Reading a nanobody interface, substitution by substitution

A phenylalanine near the end of the target chain meets several side chains of the starting binder at once. It lies on a helical, largely acidic face of a DUF7674 domain-containing protein from Gammaproteobacteria.

Target sequence: MIDKEDAIKRLVKAYPYYLDELQRSMSSFLGGEGEILWFMMISSALSTAVTNSFTSNNYEFSDALFLEIENLIENGSQEVSDIVCTGFLESMQNQTKLPSRYWAPLLGKRATDFCKAMDDFHGVKTEGLVCYKA

The binder is a 119-residue nanobody with this starting sequence: EVQLLESGGGLVQPGGSLRLSCAASGRISYINDMAWFRQAPGKERELVSEIYYNGDANYADSVKGRFTISRDNSKNTLYLQMNSLKPEDTAVYYCNALAKVGEHYGAYWGQGTLVTVSS

Computed backbone of the complex, before any changes:
Amino acid sequence: MIDKEDAIKRLVKAYPYYLDELQRSMSSFLGGEGEILWFMMISSALSTAVTNSFTSNNYEFSDALFLEIENLIENGSQEVSDIVCTGFLESMQNQTKLPSRYWAPLLGKRATDFCKAMDDFHGVKTEGLVCYKA
Amino acid sequence: EVQLLESGGGLVQPGGSLRLSCAASGRISYINDMAWFRQAPGKERELVSEIYYNGDANYADSVKGRFTISRDNSKNTLYLQMNSLKPEDTAVYYCNALAKVGEHYGAYWGQGTLVTVSS
Repeated sequence: MIDKEDAIKRLVKAYPYYLDELQRSMSSFLGGEGEILWFMMISSALSTAVTNSFTSNNYEFSDALFLEIENLIENGSQEVSDIVCTGFLESMQNQTKLPSRYWAPLLGKRATDFCKAMDDFHGVKTEGLVCYKA
Repeated sequence: EVQLLESGGGLVQPGGSLRLSCAASGRISYINDMAWFRQAPGKERELVSEIYYNGDANYADSVKGRFTISRDNSKNTLYLQMNSLKPEDTAVYYCNALAKVGEHYGAYWGQGTLVTVSS
């Protein structure tokens, strides 16, 4: 099982722009006693890094990122899988600056399955999700 | 099969309180989010509150400060404490869960429990 510390390391390796965002926003992910806010580090920093890059028409490393997202959903601890899904993926679904058609087609099977279920849960539709065979 | 079973609805006077429960059962690998929705007669179904696995919660503006959502992950059970009830809270309340069943994610609904707030 991949724990949350290892998940951060894997995401940084797969998507260098995530490291840039973490370094730029480090104080935002420290609590009042200096503790690390793990959920925010994945939900906020990663979605911001992807959004900023894609808004600038920069898709470098996106394949590696979304491959690692698939790996984390499959092989992560329950906490890691939850943060990736309800943290990162749900944050991308709720972003108003970047239409989902730019990132949704890049999702693998497990991430797509989650986003479709989240759409059903909220009664909305994420445009651009790929149809995978059951 | 996955089943969500609501309980705790009933008739209550304005200003009163009720506590709703929703027990999830079946072959569930993991429950990500849980929520309460409600539907009043002639109205569209609306989100009342949702809660993540870690306990973080969101509320519709109309219920903030009066309703409290919670969950017990060891029992796969969702709760809604409803205080200071008003006639406009009258509705069928539905439990909703975003869960992983086997290898797939899905959204699952209960059959609902009626809450009536009336003198």

Every structure here, and every verdict on binding, is computed rather than measured. Numbering runs sequentially along each chain, not by an antibody scheme. Substitutions are always in the binder, and each variant is built on and compared with the incumbent, the best design so far.

The binder's Ala35 and Asn96 rest against the target's Phe121, Tyr52 hydrogen-bonds to its Glu90, and Gly106 grazes its Ala117. Would you expect A35S/Y52F/N96L/G106S to loosen the binder's hold? Yes, the predicted hold is far looser, with no reliable bound arrangement. Phenylalanine lacks the hydroxyl that could bond to Glu90, but no single substitution can be blamed.

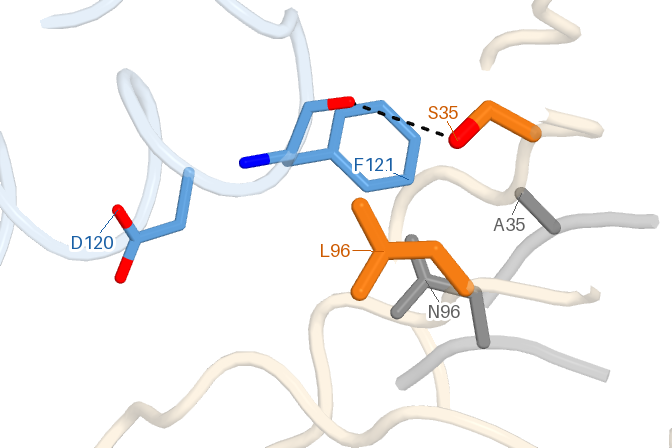
N96L and A35S beside the target's Asp120 and Phe121, with old side chains gray, new ones orange and target residues blue. These views use one predicted model apiece and draw its polar contacts as dashes; the text counts only contacts that most of the models share.

His104, in the binder's CDR3 loop, only brushes the target's Asp113. Does H104R compromise recognition? Yes, predicted recognition is severely compromised, and the binder finds no convincing position. So slight a contact does not explain so large a loss.

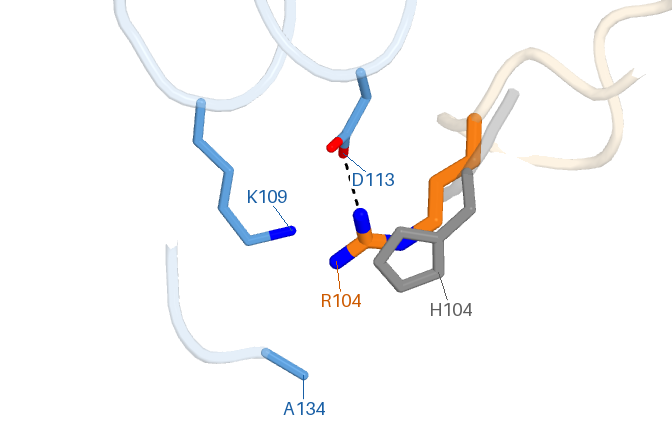
H104R with the target's Lys109, Asp113 and Ala134.

Asn32 in CDR1 lies against the target's Thr86. How does N32Y alter the interaction? The predicted interaction is enhanced, and this variant becomes the incumbent. Tyr32 hydrogen-bonds to the target's Ser81 and lies across Ser81, Asp82, Thr86 and Phe114, while the binder's Asn96 gains a hydrogen bond to the Phe121 backbone. A broad ring with a polar tip probably suits this partly polar, partly greasy surface.

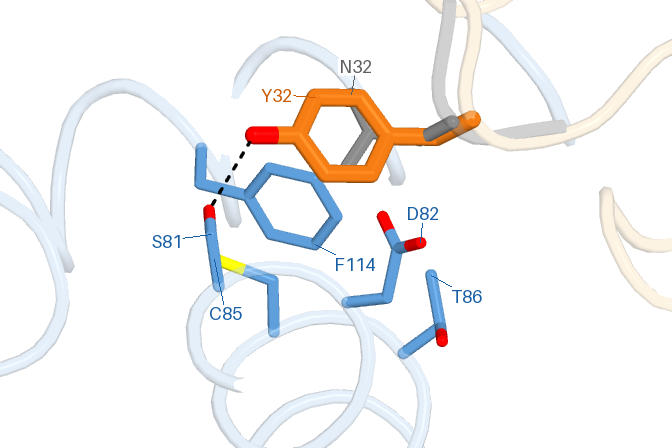
N32Y among the target's Ser81, Asp82, Cys85, Thr86 and Phe114.

Besides Tyr32 on that surface, the binder has Tyr30 against the target's Gln78, Asp33 near Glu90 and Phe121, and Asn96 bonded to Phe121. Does Y30H/Y32R/D33G/N96Y leave binding intact? No, predicted binding is badly impaired, and no trustworthy complex emerges. Giving up the Tyr32 ring and the Asn96 amide together may be responsible.

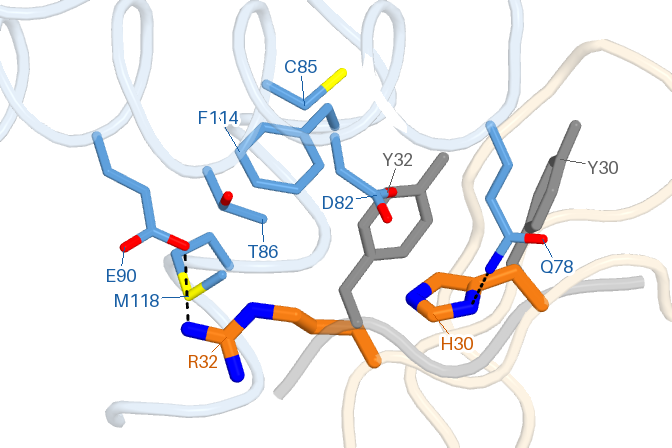
Y32R and Y30H near the target's Gln78, Asp82, Thr86 and Phe114.

The binder's Leu98 nestles among the target's Phe114, Ala117, Met118 and Phe121; Tyr32 bonds to Ser81, Tyr52 bonds to Glu90, and Gly106 skims Ala117. Will Y32W/Y52V/L98D/G106R let the binder engage more strongly? No, modelled engagement is much weaker, without a dependable fit. One suspect is Asp98, since burying a charge among nonpolar side chains is costly.

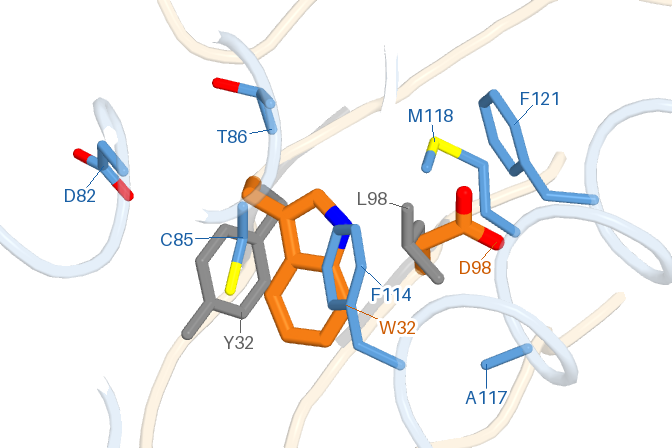
Y32W and L98D, overlaid on the earlier design's pose, near the target's Thr86, Phe114, Met118 and Phe121.

The binder's Tyr105 leans on the target's Asp113 and Phe114, with Tyr32 at Ser81, Asp33 near Glu90 and Leu98 in its nonpolar patch. Is Y32F/D33N/L98Y/Y105A likely to be harmful? Yes, it is predicted to be very harmful, leaving the binder's placement uncertain. A lost hydroxyl at 32, crowding at 98 and a missing ring at 105 could each contribute.

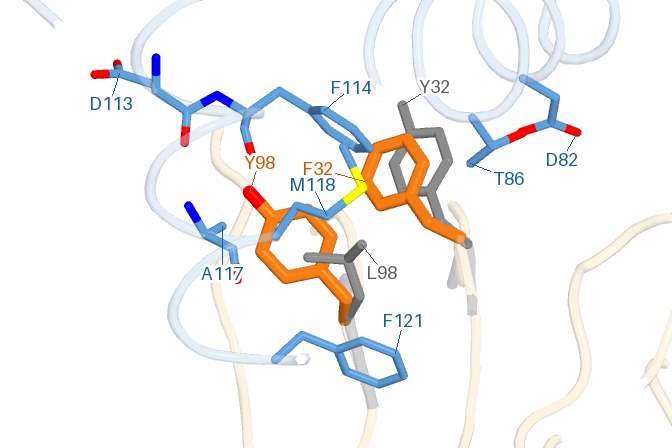
Y32F and L98Y, overlaid on the earlier design's pose, near the target's Asp82, Phe114, Met118 and Phe121.

The binder's Lys100 makes no lasting contact with the target. Would you expect K100R to loosen the hold? Yes, the predicted hold loosens. Arg100 comes close to the target's Arg110, and in this setting the repulsion may go uncompensated.

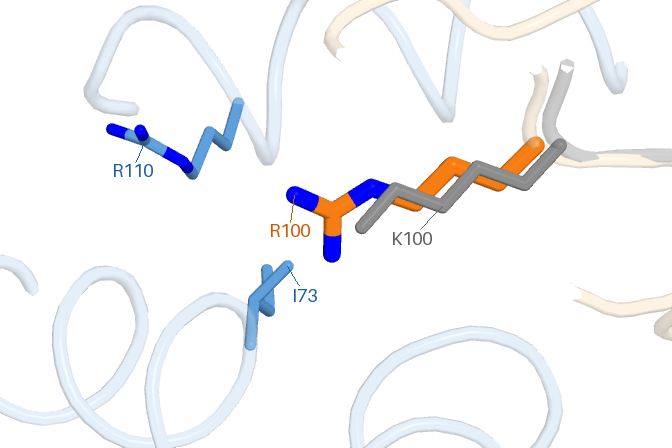
K100R near the target's Ile73 and Arg110.

The binder's Asp33 touches the target's Phe121 but sits near the like-charged Glu90, to which Tyr52 bonds. Lys100 is free, and Tyr105 rests on Asp113 and Phe114. Does D33L/Y52K/K100R/Y105F compromise recognition? No, predicted recognition improves, and the incumbent takes on all these substitutions. Leu33 fits against the target's Thr86, Met118 and Phe121. Lys52 forms a salt bridge with Glu90 and touches Phe39 and Thr86. Arg100 hydrogen-bonds to the Ile73 backbone, while Phe105 adds contact with Ile73 and a backbone hydrogen bond to Asp113. Better charge matching and more nonpolar contact are plausible reasons, though the credit is shared.

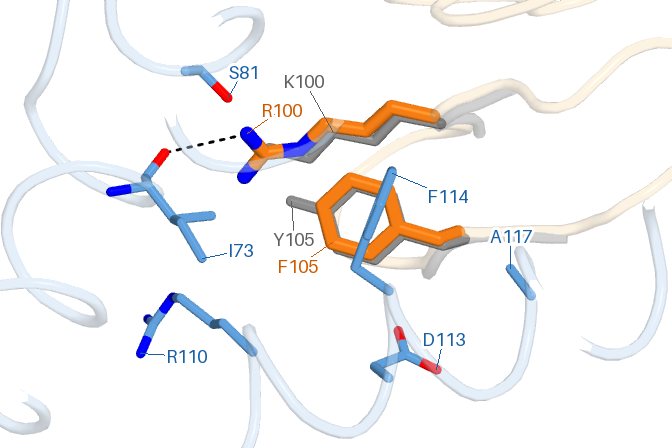
Y105F and K100R near the target's Ile73, Arg110, Asp113 and Phe114.

The binder's small Ala35 sits against the target's Phe121. How does A35R alter the interaction? The predicted interaction is greatly diminished. Arg35 hydrogen-bonds to the Phe121 backbone, but the binder's Asn96 loses its own bond there, Phe105 loses its bond to Asp113, and Ala107 leaves Asp120. Despite added contacts from the binder's Tyr32 and Tyr53, the long side chain seems to disturb the fit.

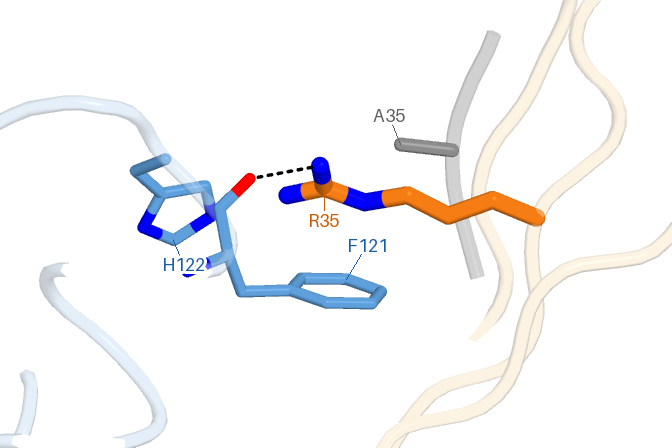
A35R beside the target's Phe121 and His122.

The binder's Arg100 now bonds to the backbone of the target's Ile73. Does R100K leave binding intact? Yes, predicted binding is essentially untouched, and the incumbent keeps arginine. Lys100 scarcely reaches Ile73, so the bond appears dispensable. Arginine's earlier penalty apparently depends on its surroundings.

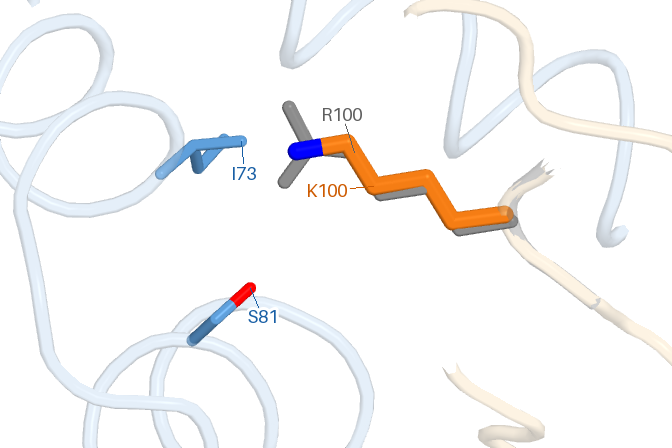
R100K near the target's Ile73 and Ser81.

The binder's Leu33 contacts the target's Thr86, Met118 and Phe121. Will L33F let the binder engage more strongly? No, it is predicted to engage less strongly. Phe33 keeps those partners and adds Glu90, but the binder's Lys52 leaves Phe39 and Phe105 loses its bond to Asp113. The ring is probably too bulky here.

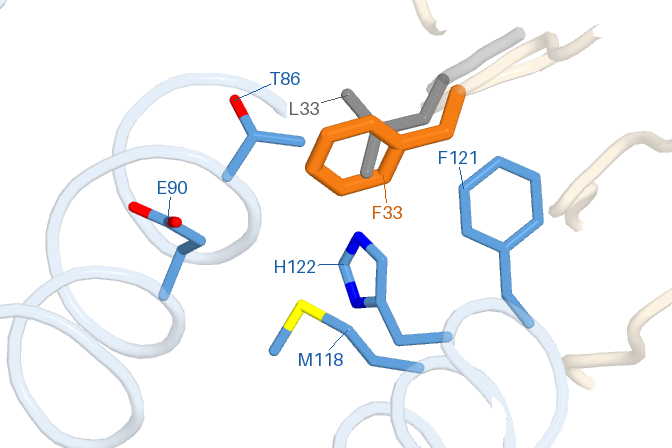
L33F among the target's Thr86, Glu90, Met118 and Phe121.

The binder's Leu98 still lies among the target's Phe114, Ala117, Met118 and Phe121. Is L98V likely to be harmful? Yes, it is predicted to be. Val98 has the same neighbours, and the binder's Tyr32 even gains a bond to Gln78, so the contacts alone offer no explanation. Shorter valine may fill the space less snugly.

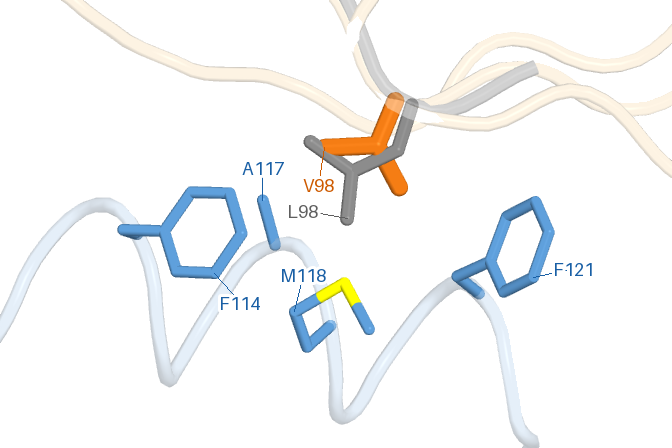
L98V among the target's Phe114, Ala117, Met118 and Phe121.

Tyr53 in CDR2 makes only glancing contact with the target's Asp82. Would you expect Y53S to loosen the hold? No, the predicted hold tightens, making this the incumbent. Ser53 hydrogen-bonds to Asp82, as the binder's Tyr30 now does too, and Tyr32 gains a bond to Gln78 and closer contact with Ser81. The short side chain probably places its hydroxyl better and lets CDR1 settle.

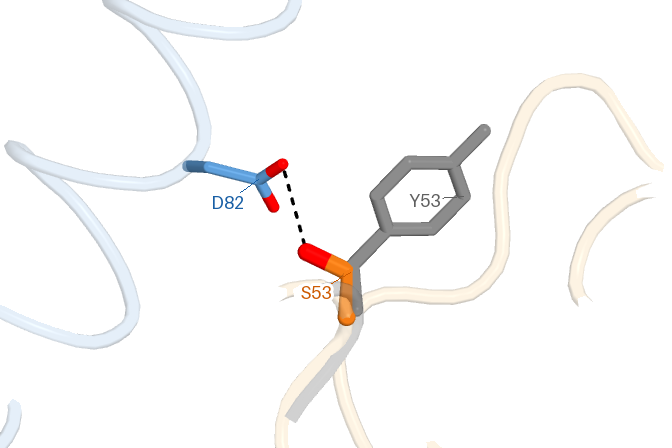
Y53S beside the target's Asp82.

The binder's Tyr32 bonds to the target's Gln78 and Ser81, Leu98 occupies the nonpolar patch, Arg100 now pairs with Glu74 near Arg110, and Ala107 touches Asp120 and Phe121. Does Y32R/L98F/R100T/A107V compromise recognition? Yes, predicted recognition suffers heavily, with no credible docked position. Losing Tyr32 and enlarging side chains beside Phe121 are both possible causes.

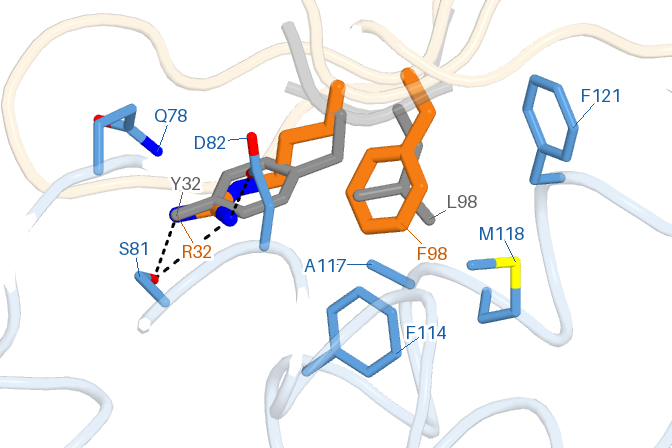
Y32R and L98F near the target's Gln78, Ser81, Phe114 and Phe121.

The binder's Phe105 covers the target's Ile73, Asp113 and Phe114, with a backbone bond to Asp113. How does F105H alter the interaction? The predicted interaction is diminished. His105 adds a hydrogen bond to Asp113 but loses Ile73, and the binder's Tyr32 loses its Gln78 bond and some contact with Ser81. Nonpolar coverage seems worth more here than the extra bond.

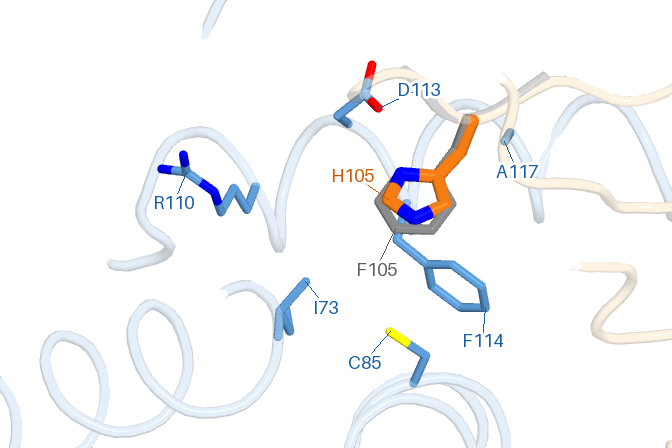
F105H near the target's Ile73, Asp113 and Phe114.

The binder's Glu50 hydrogen-bonds to the target's His122 and sits near the like-charged Glu90. Does E50R leave binding intact? Yes, predicted binding is about the same, and the incumbent keeps Glu50. Arg50 forms a salt bridge with Glu90 but gives up the His122 bond, so gain and loss may cancel.

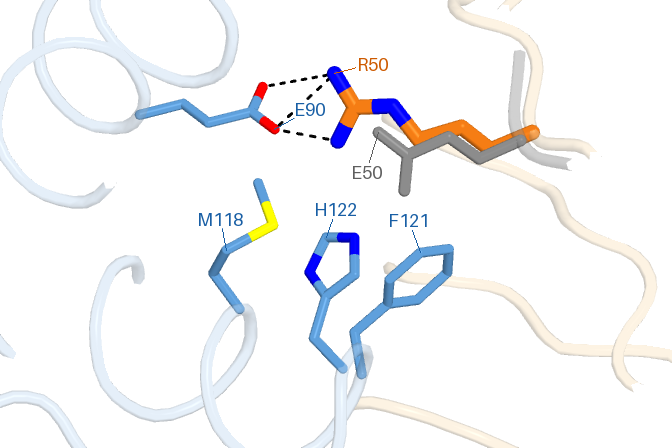
E50R near the target's Glu90, Phe121 and His122.

The binder's Tyr32 bonds to the target's Gln78 and Ser81, Leu33 and Asn96 meet Phe121, and Arg100 pairs with Glu74. Will Y32R/L33F/N96Q/R100H let the binder engage more strongly? No, predicted engagement is far weaker, and no reliable complex forms. L33F is unfavorable by itself, and losing Tyr32 may add to the damage.

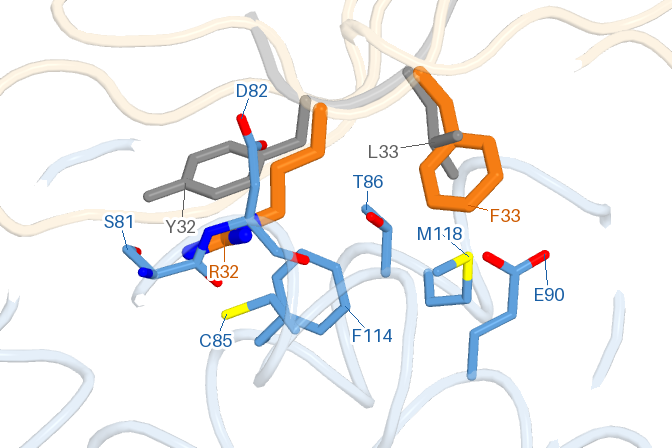
Y32R and L33F, overlaid on the earlier design's pose, near the target's Ser81, Thr86, Glu90 and Met118.

The best design overall carries N32Y/D33L/Y52K/Y53S/K100R/Y105F. It is predicted to bind far better than the start, with a confidently modelled interface.

Its sequence is: EVQLLESGGGLVQPGGSLRLSCAASGRISYIYLMAWFRQAPGKERELVSEIKSNGDANYADSVKGRFTISRDNSKNTLYLQMNSLKPEDTAVYYCNALARVGEHFGAYWGQGTLVTVSS

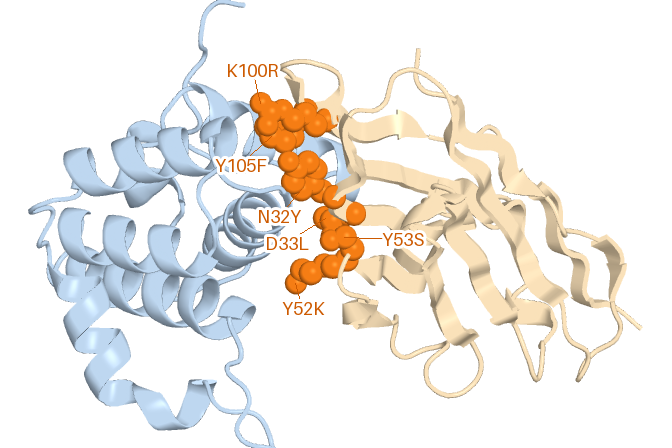
The final complex, with the target pale blue, the binder pale orange and side chains that differ from the start as orange spheres.

The predictions favor a binder that covers the target's Phe114, Ala117, Met118 and Phe121 with well-sized nonpolar side chains: leucine at binder positions 33 and 98, and phenylalanine at 105, reaching Ile73. Beside Phe121 they favor keeping Ala35 small, with Asn96 bonded to the target backbone.

On the polar rim, they favor the binder's Tyr32 spanning Gln78 to Thr86, and hydroxyls from Tyr30 and Ser53 facing Asp82. Lys52 complements the target's Glu90, although its contribution is never isolated. Binder position 50 accepts glutamate or arginine, and position 100 accepts lysine or arginine in the improved setting.

They disfavor arginine at binder positions 35 and 104, phenylalanine at 33, valine at 98 and histidine at 105. Every variant replacing Tyr32 also fares badly, though always alongside other substitutions. An added hydrogen bond or salt bridge appears to help only when the surrounding fit survives.